Q: What surface of the target does this binder cover?

A: It covers several strands and their neighbouring loops on [ribosomal protein bS18]-alanine N-acetyltransferase from Pseudidiomarina, a surface mixing aromatic, aliphatic and charged side chains. The 85-residue minibinder meets it mainly through helix 2, with some help from helix 3.

Q: Here is the target sequence: MQFNIHELHEWDETIAEIETAAVELPWSQANLASCFSPSYRVFGLYRESQPQLIGYLILHQPLADEWTIMNIVVAPEFQRQGIGTRLVDYVCQLAQQQGACIWLEVRESNQVAIRLYQRLGFMYRGSRNDYYPTATGQREAAVLMCWEPTHGSR

And here is the starting binder: SIDFAKIVDDLKEKFLNAVENDDFREVLVLYKQLFMDMRYFNAQFQKFLETSDDEEEKKKFEEAYEMFQELKKEFEEYFEEKKNQ

Predicted complex (target, then binder):
Amino acid sequence: MQFNIHELHEWDETIAEIETAAVELPWSQANLASCFSPSYRVFGLYRESQPQLIGYLILHQPLADEWTIMNIVVAPEFQRQGIGTRLVDYVCQLAQQQGACIWLEVRESNQVAIRLYQRLGFMYRGSRNDYYPTATGQREAAVLMCWEPTHGSR
Amino acid sequence: SIDFAKIVDDLKEKFLNAVENDDFREVLVLYKQLFMDMRYFNAQFQKFLETSDDEEEKKKFEEAYEMFQELKKEFEEYFEEKKNQ
Repeated sequence: MQFNIHELHEWDETIAEIETAAVELPWSQANLASCFSPSYRVFGLYRESQPQLIGYLILHQPLADEWTIMNIVVAPEFQRQGIGTRLVDYVCQLAQQQGACIWLEVRESNQVAIRLYQRLGFMYRGSRNDYYPTATGQREAAVLMCWEPTHGSR
Repeated sequence: SIDFAKIVDDLKEKFLNAVENDDFREVLVLYKQLFMDMRYFNAQFQKFLETSDDEEEKKKFEEAYEMFQELKKEFEEYFEEKKNQ
């Protein structure tokens, strides 16, 4: 029920295990590992009092104020419990503190995720046809969304 | 079969156009598309290695792999340049 979020500073083999178990077209281990380098931050979600990683988020920070969520994955047995939302909310709080906006792309067919992102304050910013490959080689459209920090306490 | 070299070339053309137009947000979108295409490539290459010994086809996969890595490096160099502006 309770979860902790920690930044990961070095490769953990559990990331590849979760990716393979949860994603139809997983990232290669080499590409996952390459995200432990400058301009990337990786955040892991753990159950409280347990060392086991149950989800992660890969954040790309090419500029101080323009960030992209590259990947969000939750282990299958913990899916549909709002856990991915916890990771996204965590990085939104970081972005608020630093005055950064966050971009993401989501499959057009994933209306559940789109609605969840909207509840977190992400706004629709466009769509891109033929963006996501599928296992059959056909491509699916992406919805582009952006979260922007508030400036109201001036 | 899937022509991954063409996929990389098409993506590189879009990247170079986005850079020419100073469209940083388009570059970010294309960068994530690069990772999606590399995931698809990796799945197809692993399947090929498990099911075939065709040396000509293997060379095509290996060439596409190098093209993906070079394009990824070009994106990373662009991000580094933007950081310094």

What are the comparisons based on?

A: Both the structures and each mutation's effect at the interface are computed rather than measured.

Q: In binder helix 2, R25 forms a salt bridge with target E66 and rests on W103, while A43 grazes target L25. Does R25I with A43Y give better predicted affinity than the start?

A: Yes, far better, and this variant becomes the current lead. I25 keeps the W103 contact without the salt bridge, and Y43 lies against target L25. A compact hydrophobe beside tryptophan and a ring reaching a leucine may both help, but neither mutation can be credited separately.

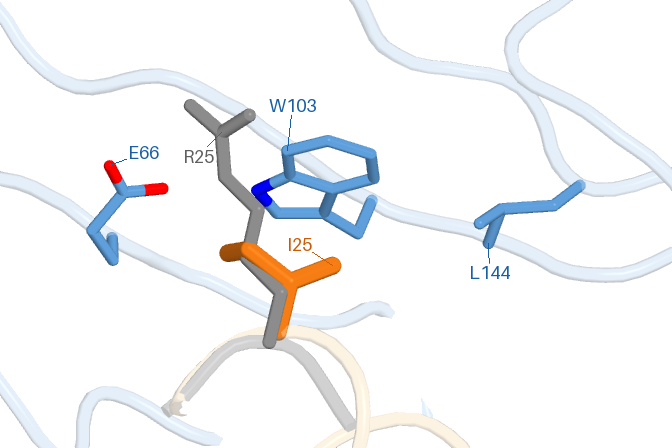
R25I is shown with the old side chain gray, the new one orange, and target E66, W103 and L144 blue. These views use one predicted model apiece and draw its polar contacts as dashes; some don't hold up in repeat predictions, and the text doesn't count them.

Q: Y31, in binder helix 2, hydrogen-bonds to target Y40 and touches H60 and M70. True or false: Y31L weakens predicted binding.

A: True, it is modelled as weaker than the current lead. Leucine still touches H60 and M70 but has no hydroxyl for the hydrogen bond, and binder R39 loses target P26. Nonpolar contact alone seems insufficient against these strands.

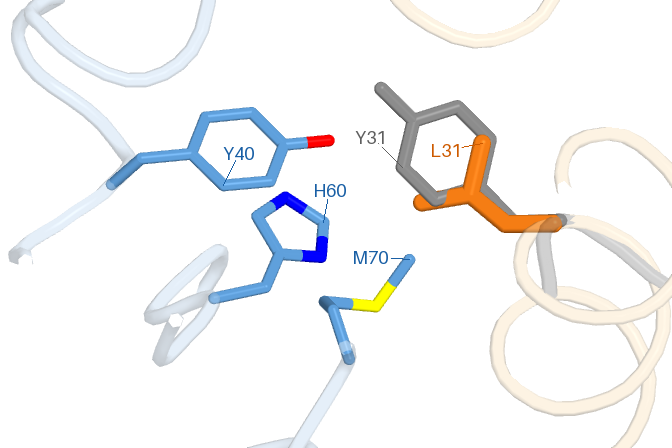
Y31L is shown beside target Y40, H60 and M70.

Q: One helical turn along, binder F35 sits against target W27, N31 and M70. Is F35G likely to reinforce the interaction?

A: No, it is predicted to undermine it, so F35 stays. Glycine makes no lasting target contact. Removing the ring probably leaves a gap, and glycine's flexibility may also loosen the helix.

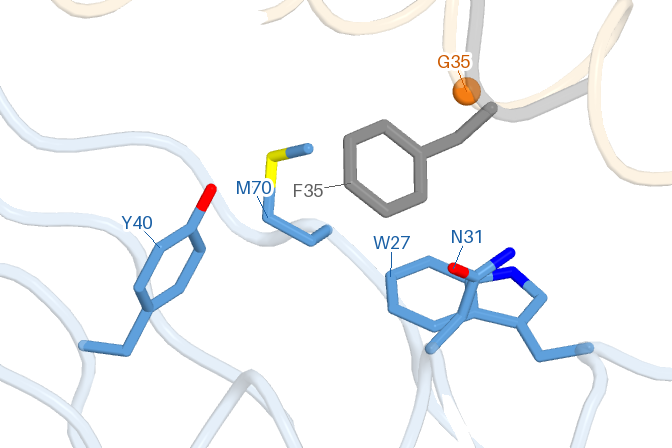
F35G is shown among target W27, N31, Y40 and M70.

Q: Binder M36, next door, touches the target loop at P133 and the adjoining Y132. Tell me whether M36E leaves predicted binding better or worse.

A: Better, and M36E joins R25I and A43Y in the current lead. E36 retains only Y132. Elsewhere, binder L28, K32 and M38 gain contacts with target W103, Y131 and N31 respectively, while binder R39 loses target P26. The benefit may come from that broader resettling, since glutamate forms no salt bridge to explain it.

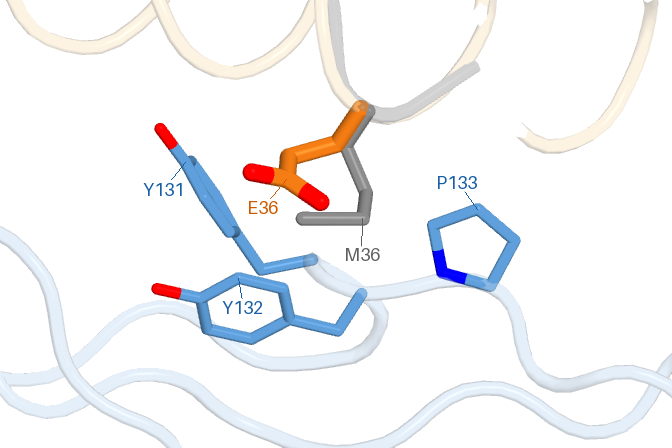
M36E is shown next to target Y131, Y132 and P133.

Q: K72, in binder helix 3, only brushes target N31 and S34. How should K72E rank against the current lead?

A: Level in predicted binding, so it is not kept. E72 has no stable contact. Binder R39 gains a salt bridge to target E19, while binder M38 and N42 lose target N31 and S28. Position 72 seems too peripheral for charge reversal to matter.

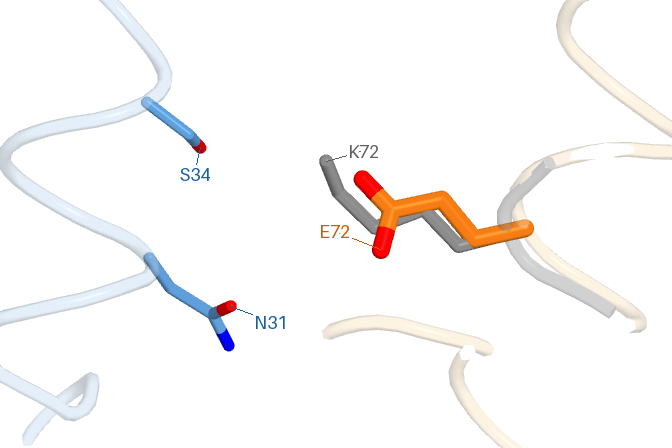
K72E is shown near target N31 and S34.

Q: Back in helix 2, binder M38 leans on target N31. Does M38Y give better predicted affinity?

A: No, about equal, and M38 stays. Tyrosine meets the same asparagine, and binder Y40 gains target L25, but binder L28 and K32 lose some packing. The larger ring apparently offers this polar neighbour nothing extra.

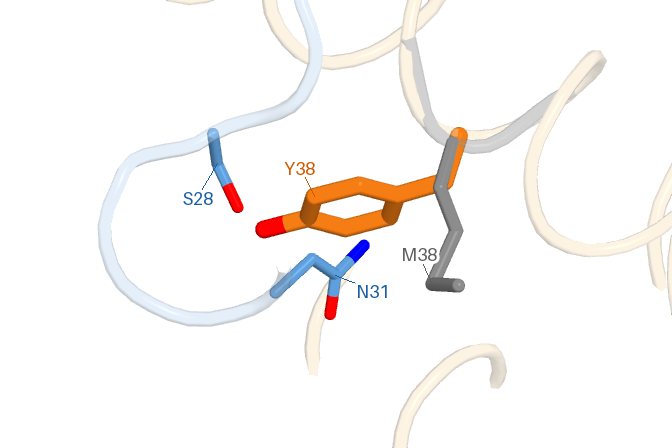
M38Y is shown with target S28 and N31.

Q: Binder K32, in helix 2, lies against target M70 and Y131 and pairs with E105; binder K72 skims target N31 and S34. True or false: K32G with K72R weakens predicted binding.

A: False; modelled binding barely shifts, and the current lead stands. G32 only grazes E105 and Y131, while R72 hydrogen-bonds to N31 and S34. Those bonds might offset the lost salt bridge, or the lysine might contribute little; this pair cannot distinguish the two.

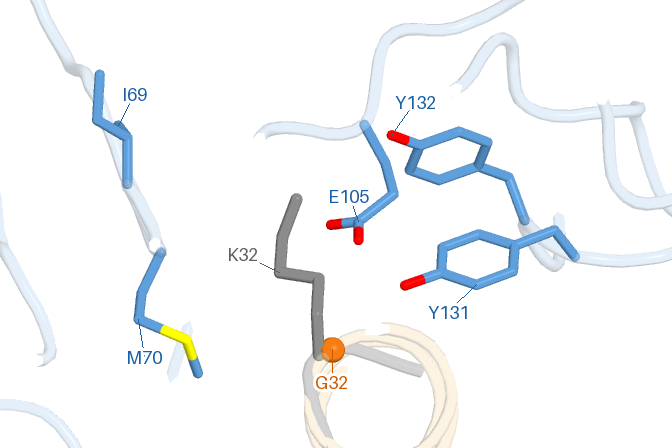
K32G is shown amid target I69, M70, E105, Y131 and Y132.

Q: Is F35W, enlarging the binder ring that meets target W27, N31 and M70, likely to reinforce the interaction?

A: No, it is expected to leave it as is, so phenylalanine remains. Tryptophan keeps those partners and adds target C35. Taken with the glycine result, this suggests that the site needs filling and that phenylalanine is already large enough.

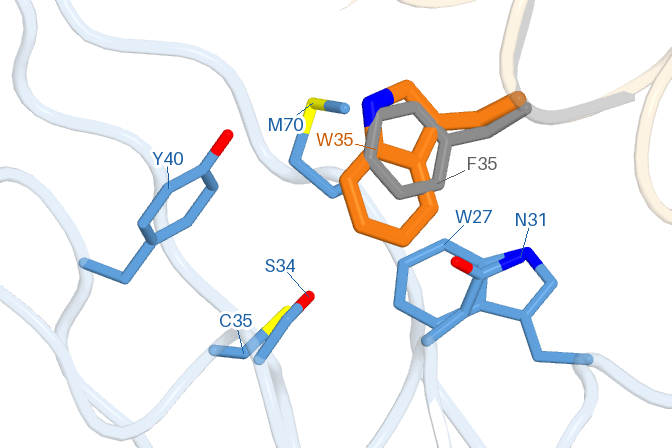
F35W is shown with target residues including W27, N31, C35 and M70.

Q: Q69, in binder helix 3, scarcely reaches target N31. Tell me whether Q69M leaves binding better or worse.

A: Neither; predicted binding looks about equal, and Q69 stays. Methionine's contact is just as slight, so the more hydrophobic side chain probably has little to bury itself against.

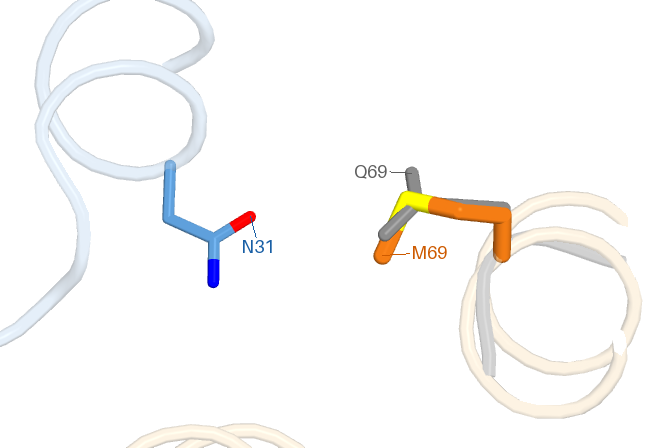
Q69M is shown near target N31.

Q: Binder L28, in helix 2, rests on target W103, and binder K83, in helix 3, hydrogen-bonds to target S39. How should L28V with K83E rank?

A: Below the current lead in predicted binding, so both are dropped. The shorter V28 touches target T68 instead, E83 loses the hydrogen bond and brushes target P62 and L63, and binder V29 loses target R128. Poorer packing or an acid beside a nonpolar loop could be responsible, but the effects are not separated.

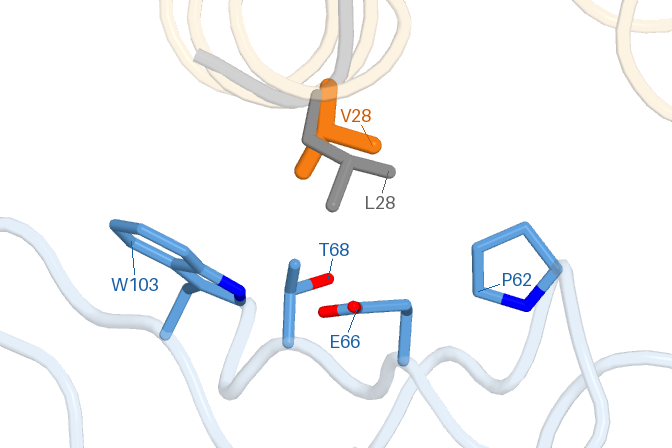
L28V is shown among target P62, E66, T68 and W103.

Q: K82, in binder helix 3, lightly touches target L63. Does K82Y give better predicted affinity?

A: No, about equal, and it is not carried forward. Tyrosine settles onto L63, but binder L28 loses target W103 and binder K83 loses its bond to target S39. The changes may cancel. This also suggests that those same losses do not fully explain the L28V and K83E result.

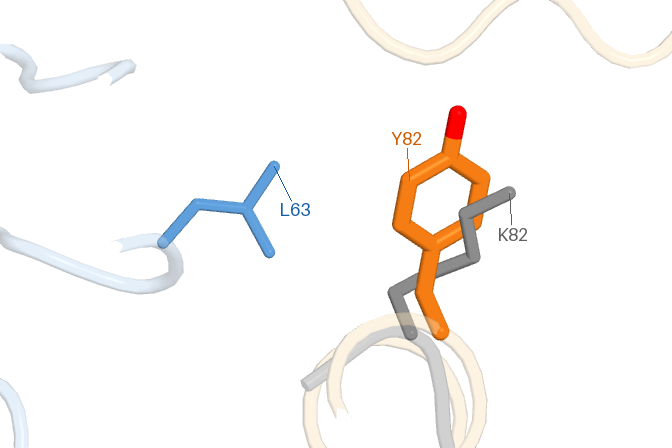
K82Y is shown beside target L63.

Q: Binder F24, in helix 2, covers target P62, L63 and E66, while binder E80, in helix 3, grazes target S39. True or false: F24V with E80S weakens predicted binding.

A: False; computed binding hardly moves, and the current lead holds. V24 just reaches L63, and S80 has no persistent contact. Binder I25 picks up target E66, which may compensate in part, though the contacts do not fully explain the tolerance.

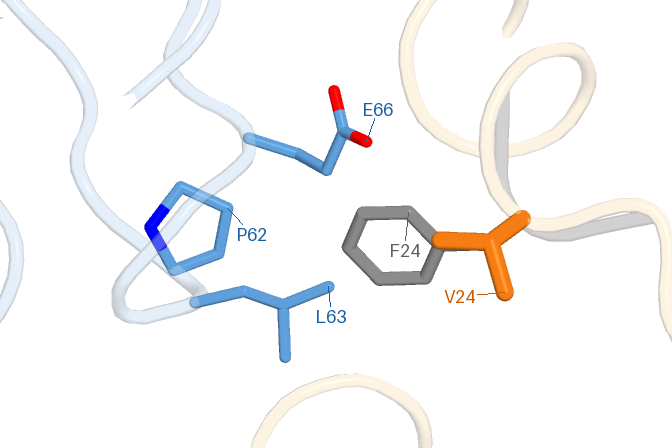
F24V is shown with target P62, L63 and E66.

Q: In helix 2, the binder's own Y40 spans target loop residues P133, T134, A135 and G137, and binder N42 touches target S28. Is Y40L with N42D likely to reinforce the interaction?

A: No, it is predicted to stay much the same, and neither is kept. L40 holds P133 and A135, D42 skims target S28 and N31, and binder R39 gains a salt bridge to target E19. Leucine may preserve enough of the loop contact.

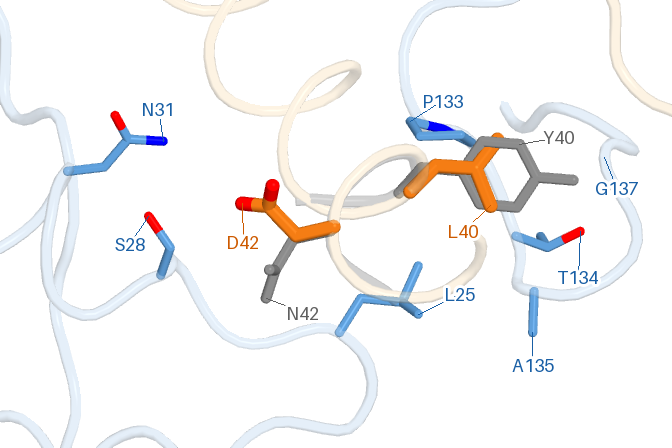
Y40L and N42D are shown with target residues including S28, N31, P133 and A135.

Q: Binder E26, in helix 2, forms a salt bridge with target R128. Tell me whether E26D leaves binding better or worse.

A: Neither; modelled binding is about equal, so E26 remains. Aspartate keeps the salt bridge, suggesting that either length of acid can reach this flexible arginine.

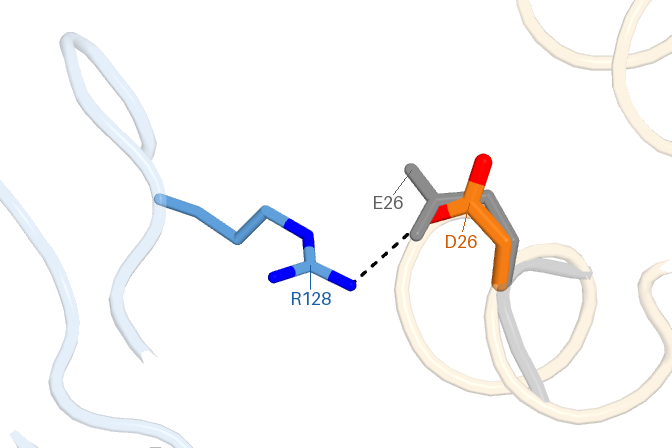
E26D is shown next to target R128.

Q: How should Y40T rank, replacing the binder ring that lies along target P133, T134, A135 and G137?

A: Level with the current lead in predicted binding, and it is set aside. T40 touches only P133, while binder R39 again pairs with target E19. As with leucine, broad coverage of this loop appears dispensable, although that salt bridge may compensate.

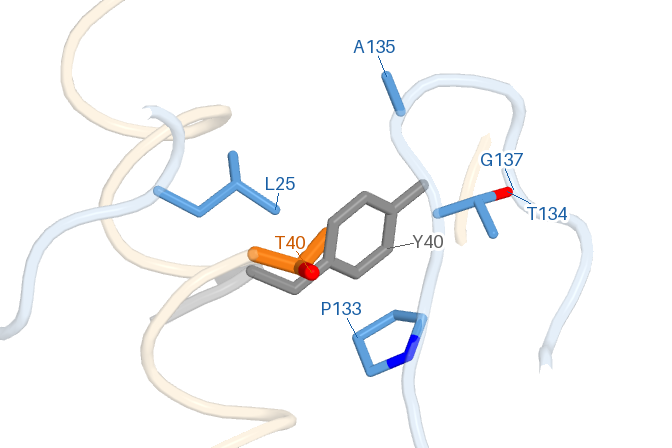
Y40T is shown beside target L25, P133, T134, A135 and G137.

Q: Binder K32 meets target M70, E105 and Y131, and binder N42 meets target S28. Does K32G with N42R give better predicted affinity?

A: No, about equal, so neither is adopted. G32 again loses the salt bridge, and R42 simply keeps the S28 contact. With K32G tolerated alongside different mutations, the lysine probably matters less than its contacts suggest, perhaps because burying its charge offsets the ion pair's benefit.

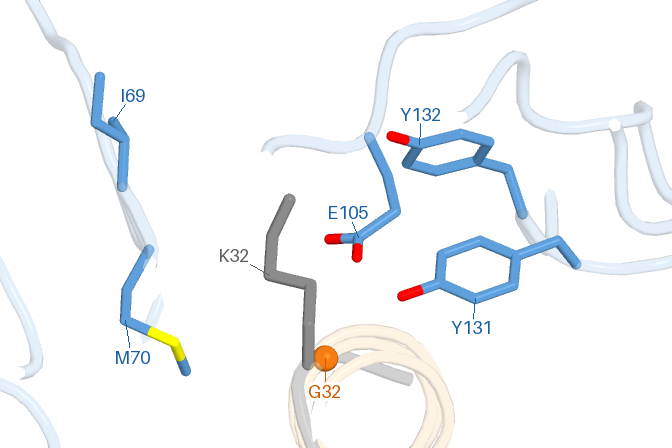
K32G is shown with target I69, M70, E105, Y131 and Y132.

Q: Which design ranks best overall?

A: The variant carrying R25I, A43Y and M36E, predicted to bind far better than the start, with a confidently modelled interface. Its sequence is: SIDFAKIVDDLKEKFLNAVENDDFIEVLVLYKQLFEDMRYFNYQFQKFLETSDDEEEKKKFEEAYEMFQELKKEFEEYFEEKKNQ

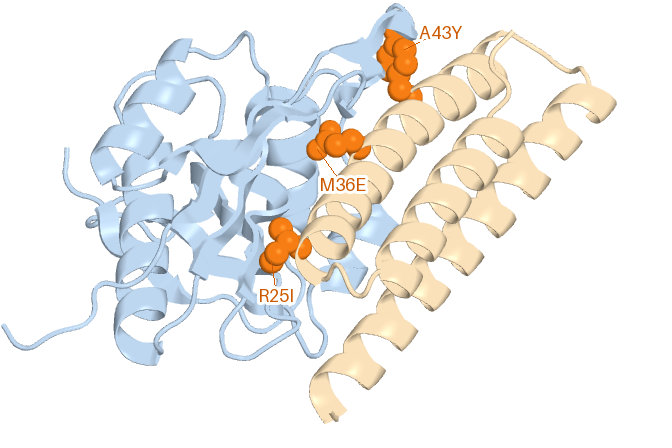
The whole complex is shown with the target pale blue, the binder pale orange, and R25I, M36E and A43Y as orange spheres.

Q: What does this target want from a binder?

A: The predictions favor an aromatic centre on binder helix 2: tyrosine at 31, hydrogen-bonding to target Y40, and phenylalanine or tryptophan at 35, against target W27 and M70. Around it, they favor the combination of isoleucine at 25 on target W103 and tyrosine at 43 on target L25, plus glutamate at 36 beside target Y132. Either acid at 26 suits target R128.

Binder positions 24, 32, 38, 40, 42, 69, 72, 80 and 82 tolerate the substitutions tried, some only in pairs, without predicted gain. The changes to avoid are leucine at 31, glycine at 35, and valine at 28 combined with glutamate at 83.